A tyrosine in a loop of the target, a DUF1934 domain-containing protein from Brevibacillus, nestles against rings from the starting nanobody's framework and CDR3. Beyond it, the site spreads over strands bearing both hydrophobic and charged side chains. Every structure and binding effect here is computed, not measured.

Target: MQEVQLSLSIIQKAEGQTDKTDLQMSGKASLRNSSWFLHYKEEIEGAGEVSNIVRINPDSTQLLRQGSLQMKQIFEKGKGTDSLYSSPYGNMQMHTHTRTYKVTYQSEKPIHVFIAYQLWLSGQYVGEFEWDMKIAWD

Starting nanobody: QVQLVESGGGLVQAGGSLRLSCAASGSISSINGMGWYRQAPGKQRDFLAVIFRSGSTDYADSVKGRFTISRDNAKNTAYLQMNSLKVEDTAVYYCAALNFRNFFPQYWGQGTQVTVSS

The two are predicted to dock like this:
């Protein structure tokens, strides 16, 4: 596995308002079966440590989150996907509609993953989101 | 940081109604929703209702039709209207603020006791 520095920006757009969260973390990257995998951990207040595994392909990304919450979210450009969000405080059906999916490569390594999507929880529309990951290779 | 303060709990007879309030302050822009949970003695903290920033709502099956979540955006306050209360609704009721990124309850209020007597 190769060390990487990750910059993640998450933007929510709802009711005419835009909110942004920025995270900086160290992670590890590996190539398996023609997919790049990113591994990083984050500390979530109230939930503790959550492990993240991101499988990056040219036309889709899978986000697996594991810890006190469990979630597998699939982003396929122009498509709707379903997943279950699980936590000790309840489970919710998630529906994700991916509007924009772009991966930028440099020397066959991903350096930027941009995802714009709409989200439903238990059949209820939540909002529009942008998941923007920049990957710095050593 | 987000602070949540619940109010409106108390003792009520079965069949009665209560309205809980949860006032939020602090870094409110980081919240995608507010929810209500409850915990009876010896049990897990159970989801009851959520209202998202979009205005969309969802409910646990056990309270559908009896409980209604709402909010006042100007006051950053969520409400839980509880009707047709039953003895099994006796619990500590918690307000939670959901992180917009994870939809996980990130901030909790102190809890307010609701006791339903027969």
């Amino acid at each position: 596995m190769q060390e990487v520095q990750l910059s993640l920006s998450i933007i929510q757009k709802a009711e005419g308002q835009t909110d942004k969260t920025d995270l900086q973390m160290s992670g590890k990257a590996s190539l398996r079966n023609s997919s790049w995998f990113l591994h990083y951990k984050e500390e979530i207040e109230g939930a503790g440590e959550v492990s993240n595994i991101v499988r990056i392909n040219p036309d889709s990304t899978q986000l697996l989150r594991q810890g006190s919450l469990q979630m597998k979210q699939i982003f396929e450009k122009g498509k709707g996907t379903d997943s279950l969000y699980s936590s000790p405080y309840g489970n919710m059906q998630m529906h994700t509609h991916t509007r924009t999916y772009k991966v930028t490569y440099q020397s066959e390594k991903p350096i930027h993953v941009f995802i714009a999507y709409q989200l439903w929880l238990s059949g209820q529309y939540v909002g529009e989101f942008e998941w923007d990951m920049k990957i710095a290779w050593d | 940081q987000v602070q949540l303060v619940e109010s409106g709990g108390g003792l009520v007879q079965a069949g009665g109604s209560l309205r809980l309030s949860c006032a939020a302050s602090g870094s409110i822009s980081s919240i995608n929703g507010m929810g209500w949970y409850r915990q009876a003695p010896g049990k897990q903290r159970d989801f009851l209702a959520v209202i998202f920033r979009s205005g969309s709502t969802d409910y646990a099956d056990s309270v559908k039709g009896r409980f209604t979540i709402s909010r006042d955006n100007a006051k950053n306050t969520a409400y839980l209207q509880m009707n047709s209360l039953k003895v099994e609704d006796t619990a500590v009721y918690y307000c939670a603020a959901l992180n917009f990124r994870n939809f996980f309850p990130q901030y909790w209020g102190q809890g307010t006791q609701v006791t339903v007597s027969s």

Numbering is sequential along each chain and follows no antibody scheme. Each step changes the best nanobody so far, called the reference.

## Step 1: Two asparagines

In CDR3, Asn99 has no steady partner, while Asn102 hydrogen-bonds to target Arg65 and, through its backbone, Tyr85. What do Asn99→Asp and Asn102→Thr do?

Result: Predicted binding is much stronger, and both changes enter the reference. Thr102 keeps the backbone bond and rests against target Arg65 and Leu69; Asp99 finds no steady contact. Threonine's methyl group may suit this partly hydrophobic spot, though neither change is tested alone.

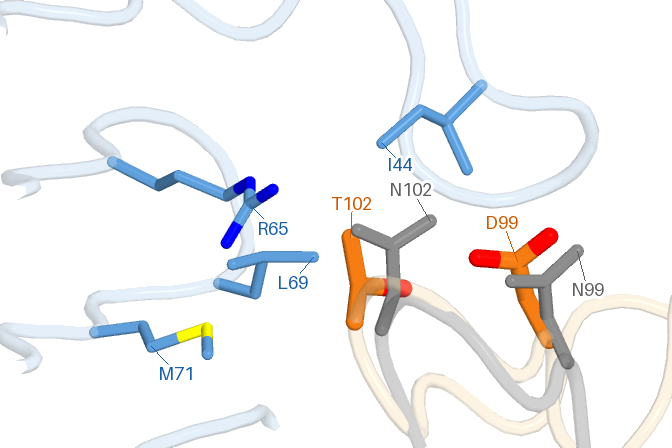
Asn102→Thr and Asn99→Asp, old side chains gray and new ones orange, with target Ile44, Arg65, Leu69 and Met71 in blue. In every panel, a dashed line is a polar contact in that particular model; the text follows the consensus of the predictions, so the two can differ.

## Step 2: A hydroxyl and two charges

In CDR2, Phe52 lies against target Leu121, Gln124 and Val126, and Gly55 grazes target Glu15. CDR3's Tyr107 brushes target Glu45. How do Phe52→Tyr, Gly55→Arg and Tyr107→Asp fare?

Result: The variant outperforms the reference in silico and replaces it. Tyr52 still covers Leu121 and Val126, and Arg55 forms a salt bridge with Glu15. That pairing plausibly outweighs placing Asp107 near the like-charged Glu45.

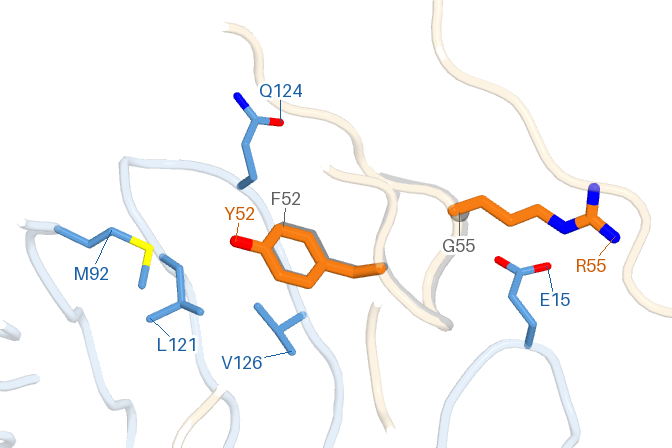
Phe52→Tyr and Gly55→Arg with target Glu15, Leu121 and Val126.

## Step 3: Two phenylalanines

Asn32 of CDR1 hydrogen-bonds to target Gln12. Phe100 touches target Ile10, Gln12 and Thr21; Phe103 meets target Met71, Leu119, Leu121 and Val126. What follows from Asn32→Ser, Phe100→Ile and Phe103→Pro?

Result: Predicted affinity decreases sharply. Ser32 hardly reaches Gln12, Ile100 trades Thr21 for target Phe129, and Pro103 meets target Tyr85, Met94 and Leu121. Binder Thr102 loses its backbone bond, suggesting that proline distorts the loop.

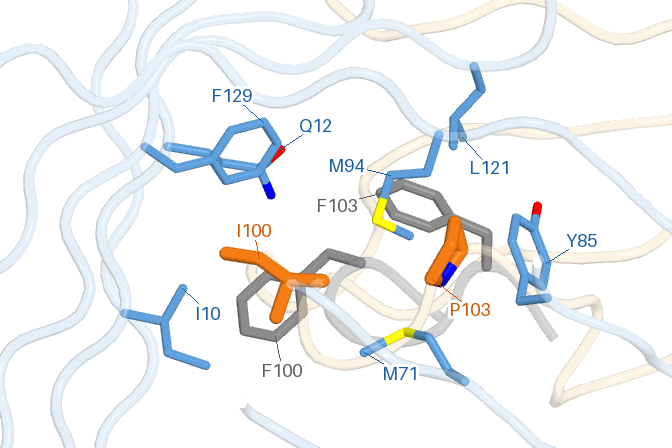
Phe103→Pro and Phe100→Ile with target Ile10, Tyr85, Leu121 and Phe129.

## Step 4: The middle of CDR3

Arg101 lies along target Ile10 and Leu23 and forms a salt bridge with Glu42. What if Arg101→Ser accompanies Phe103→Pro at the target's leucine patch?

Result: This pair underperforms badly in silico. No reliable pose emerges, so there are no contacts to interpret; removing a salt bridge and a large hydrophobic ring together is a likely cause.

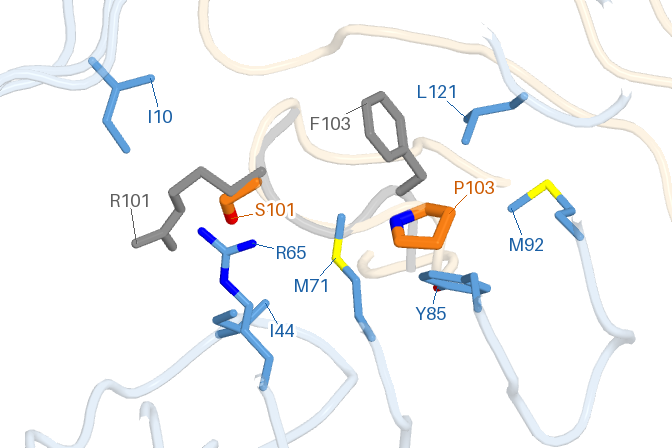
Phe103→Pro and Arg101→Ser, laid onto the reference pose, with target Ile10, Met71 and Leu121.

## Step 5: Lysine and alanine

Arg53 hydrogen-bonds to target Gln12, touches Ala14 and pairs with Asp19. Thr102 now sits among target Ile44, Arg65, Leu69 and Met71. Where do Arg53→Lys and Thr102→Ala lead?

Result: Predicted binding is far weaker. Lys53 keeps the salt bridge but not the hydrogen bond, and Ala102 retains only the backbone bond to target Tyr85. Both losses may contribute.

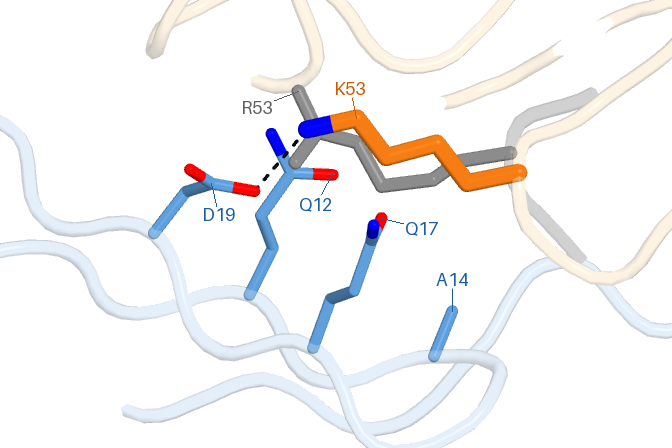
Arg53→Lys with target Gln12, Ala14, Gln17 and Asp19.

## Step 6: Across the CDRs

Ser29 touches target Asp19 and bonds to Gln12 through its backbone. Tyr52 and Phe103 share target Leu121 and Val126. What comes of Ser29→Ala, Tyr52→Arg and Phe103→Leu?

Result: A large decrease in predicted affinity follows. Ala29 preserves serine's contacts, but Arg52 leaves Leu121, and Leu103 gives up target Met71 and Val126 while reaching Tyr85. The aromatic rings probably cover this hydrophobic surface better.

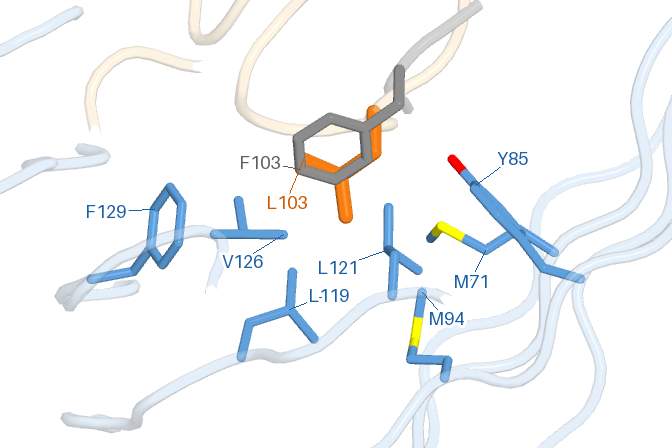
Phe103→Leu with target Met71, Tyr85, Leu119, Leu121 and Val126.

## Step 7: Shared partners

Ser29 and Arg53 both engage target Gln12 and Asp19. How does Ser29→Leu combine with Arg53→Lys?

Result: The combination underperforms in silico. Leu29 only skims those partners, and Lys53 holds just the salt bridge. Lysine again misses Gln12's hydrogen bond, suggesting that arginine's branched head is better at serving both partners.

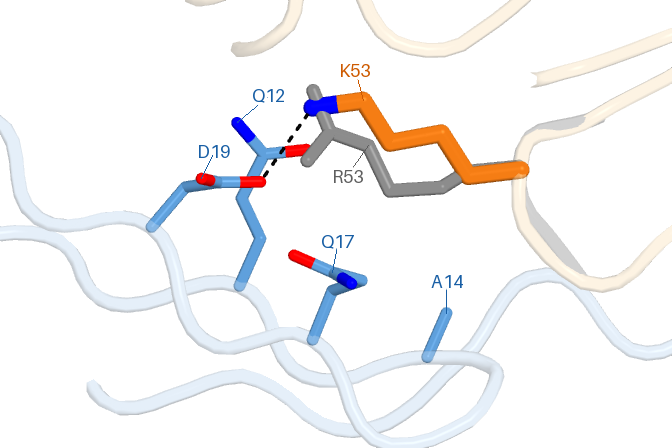
Arg53→Lys beside target Gln12, Ala14 and Asp19.

## Step 8: Smaller hydrophobic residues

Ile31 bonds through its backbone to target Gln12, which binder Phe100 also touches. Phe104 spreads over target Gly46, Ala47, Ser68, Leu69, Ser87, Pro88 and Tyr89. What happens with Ile31→Val, Phe100→Val and Phe104→Leu?

Result: Predicted affinity is essentially unchanged, and the reference stays. Val31 keeps the bond, Val100 meets target Ile10, Gln12 and Phe129, and Leu104 meets target Leu69, Tyr85 and Ser87. Smaller hydrophobic groups seem adequate here, perhaps helped by a new bond from binder Ser54 to the backbone of target Val126.

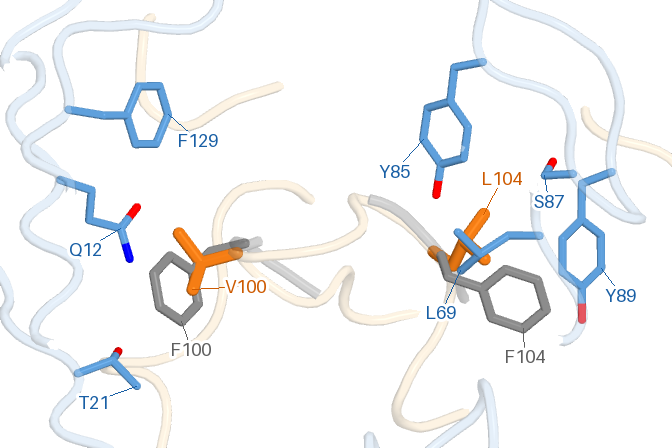
Phe104→Leu and Phe100→Val with target Gln12, Leu69, Tyr89 and Phe129.

## Step 9: A shift in charge

Ser56 touches target Gln124 and bonds to the backbone of Tyr125; Arg101 pairs with target Glu42. What should we expect from Ser56→Glu and Arg101→Gln?

Result: Predicted binding becomes much weaker. Glu56 keeps serine's contacts, while Gln101 hydrogen-bonds to target Glu42 and Arg65. Neutral bonds may not replace the salt bridge, although the added acid could also be responsible.

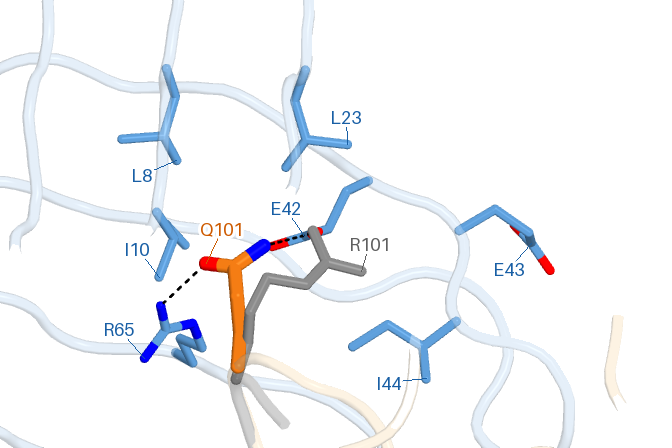
Arg101→Gln with target Ile10, Leu23, Glu42 and Arg65.

## Step 10: Arginine and asparagine

Ser54 bonds to the backbone of target Tyr125 and touches Val126. Phe100 covers target Ile10, Gln12 and Thr21. How does the site receive Ser54→Arg and Phe100→Asn?

Result: In silico, the variant underperforms by a wide margin. Arg54 touches Tyr125 without the bond, and Asn100 bonds to target Asp19 but leaves Ile10 and Thr21. Arginine may be too long for its niche, and asparagine too polar.

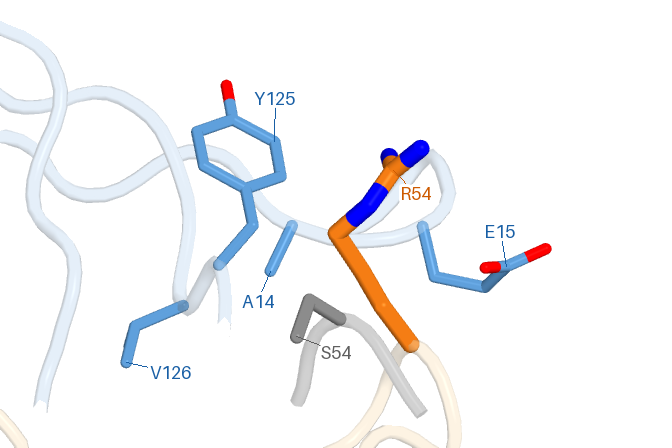
Ser54→Arg with target Ala14, Glu15, Tyr125 and Val126.

## Step 11: Toward positive charge

Asn32 hydrogen-bonds to target Gln12, and Asp99 now leans on target Ile44. What is the effect of Asn32→Lys and Asp99→Asn?

Result: Predicted affinity decreases steeply. Lys32 exchanges Gln12 for a salt bridge with target Asp19, and Asn99 scarcely reaches Ile44. Binder Ser29 and Arg53 lose packing on Asp19 and Gln12 respectively, so lysine may disturb an already occupied corner.

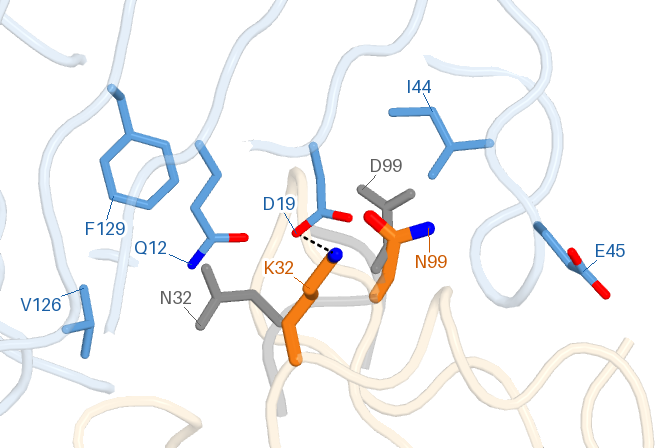
Asn32→Lys and Asp99→Asn with target Gln12, Asp19, Ile44 and Glu45.

## Step 12: An acid and a branched chain

Tyr52 and Phe103 both rest on target Leu121 and Val126. What about Tyr52→Glu with Phe103→Ile?

Result: Predicted binding is far weaker, and the nanobody cannot be placed with confidence. Without contacts we can only infer that a charge and a smaller side chain suit this hydrophobic patch poorly.

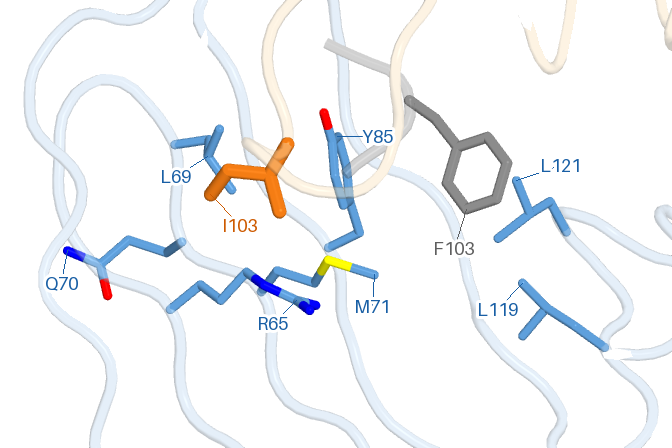
Phe103→Ile, laid onto the reference pose, with target Met71, Leu119 and Leu121.

## Step 13: Close relatives

Ile28 has no steady target contact, and Asp107 sits near target Glu45. Which way do Ile28→Leu and Asp107→Glu move the design?

Result: Predicted affinity increases, and this becomes the reference. Leu28 still lacks a partner, and Glu107 remains near the same like charge. The contacts do not explain the gain.

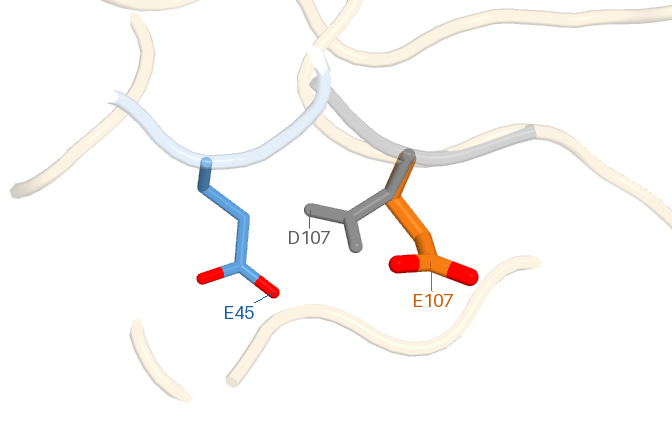
Asp107→Glu with target Glu45.

## Step 14: Isoleucines and a histidine

Ser54 bonds to the backbone of target Tyr125, Arg55 pairs with target Glu15, and Thr102 touches target Leu69 and Met71. What do Ser54→Ile, Arg55→His and Thr102→Ile bring?

Result: Predicted binding is weaker. Ile54 gains target Ala14 but loses the bond, His55 offers Glu15 only a hydrogen bond, and Ile102 trades Met71 for target Ile44 and Ala47. The new packing apparently fails to repay the polar losses.

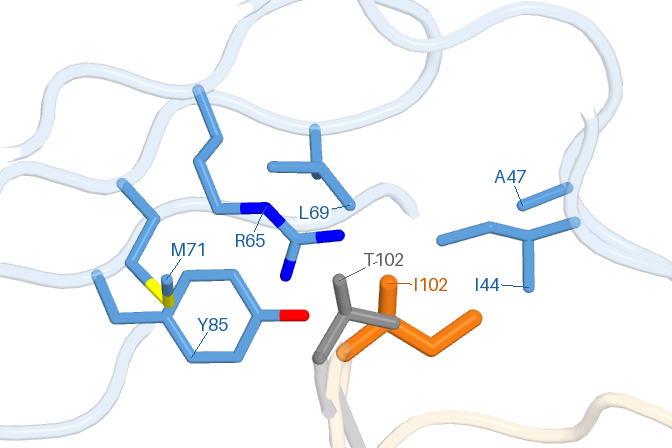
Thr102→Ile with target Ile44, Ala47, Leu69 and Met71.

## Step 15: Tyrosines in CDR3

Asp99 touches target Ile44, Arg101 pairs with target Glu42, and Thr102 meets target Leu69 and Met71. How do Asp99→Ser, Arg101→Tyr and Thr102→Tyr compare?

Result: They underperform heavily in silico. Ser99 loses contact, Tyr101 hydrogen-bonds to target Arg65 and Trp131, and Tyr102 bonds to Glu42. The salt bridge is gone and binder Ser29 loses its contacts, so the rings may shift the whole fit.

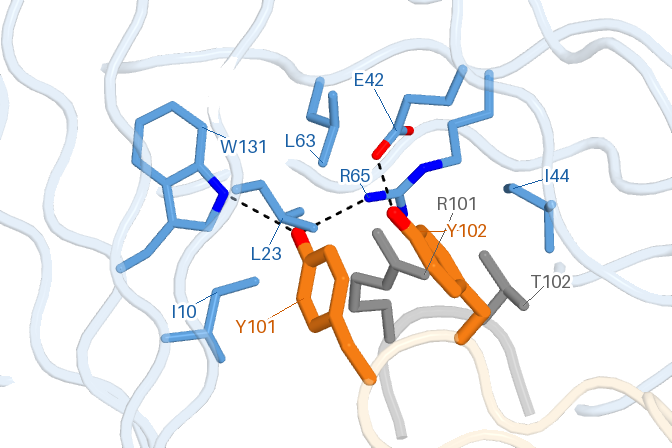
Arg101→Tyr and Thr102→Tyr with target Glu42, Arg65 and Trp131.

## Step 16: Tryptophan and arginine

Thr102 rests on target Leu69 and Met71, and Gln106 on target Glu45. What happens after Thr102→Trp and Gln106→Arg?

Result: Predicted affinity decreases. Trp102 adds target Ile44 and Arg65, but Arg106 merely grazes Glu45 despite the opposite charge. Binder Ser29 and Arg53 lose their bonds to target Gln12, perhaps because the bulk displaces the other loops.

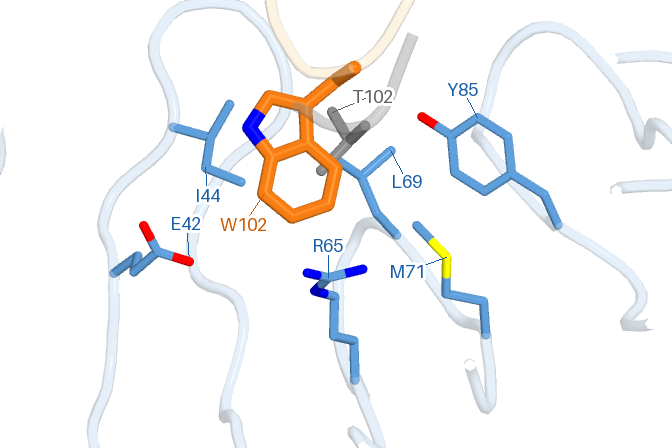
Thr102→Trp with target Ile44, Arg65, Leu69 and Met71.

## Step 17: Valine and leucine

Ile31 now only brushes target Gln12, while Tyr52 covers target Leu121 and Val126. Where do Ile31→Val and Tyr52→Leu take us?

Result: Predicted binding is much weaker. Val31 has no steady contact, and Leu52 keeps Val126 but loses Leu121. Since Ile31→Val is tolerated alongside the other changes of step 8, the missing ring is the likelier cause.

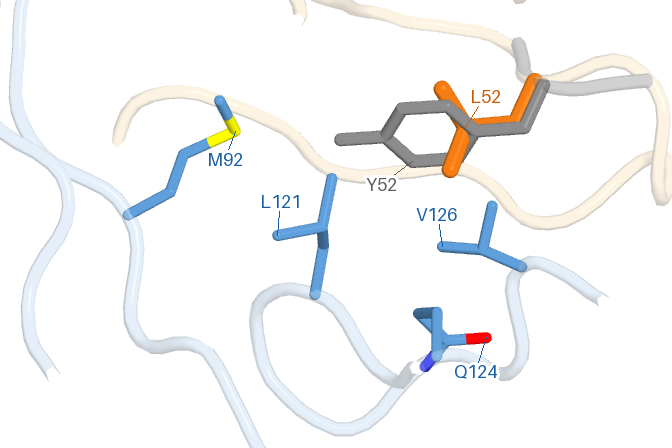
Tyr52→Leu with target Met92, Leu121, Gln124 and Val126.

## What the target wants

The best design is the reference from step 13, which far outperforms the start in silico and has a confidently predicted interface. It carries Ile28→Leu, Phe52→Tyr, Gly55→Arg, Asn99→Asp, Asn102→Thr and Tyr107→Glu.

Final nanobody: QVQLVESGGGLVQAGGSLRLSCAASGSLSSINGMGWYRQAPGKQRDFLAVIYRSRSTDYADSVKGRFTISRDNAKNTAYLQMNSLKVEDTAVYYCAALDFRTFFPQEWGQGTQVTVSS

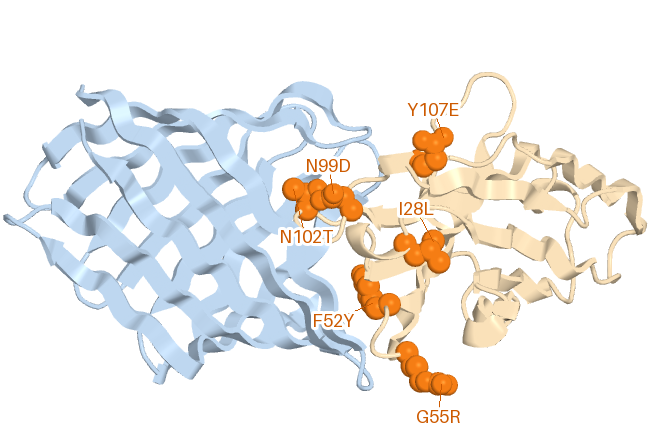
The final complex, target pale blue and binder pale orange, with side chains that differ from the start as orange spheres.

Because the changes come in groups, each position's preference is an inference. The predictions favor aromatic rings at binder positions 52 and 103, over the target's hydrophobic patch around Leu121 and Val126. They favor arginines at 53, 55 and 101, paired with target Asp19, Glu15 and Glu42 respectively. Compact polar residues complete the fit: Asn32 at target Gln12, Ser54 at the backbone of target Tyr125, and Thr102 against target Leu69, its backbone bonded to Tyr85.

Binder positions 100 and 104 appear to accept smaller hydrophobic residues. Binder Tyr37, Pro105 and Trp108 meet target Tyr89 in both the starting and final designs, but are never varied.

The predictions argue against proline at 103, charge at 52, neutral replacements at 101, and either trimming or enlarging Thr102. New contacts tend not to pay when they cost an existing salt bridge or the hydrogen bonds to target Gln12.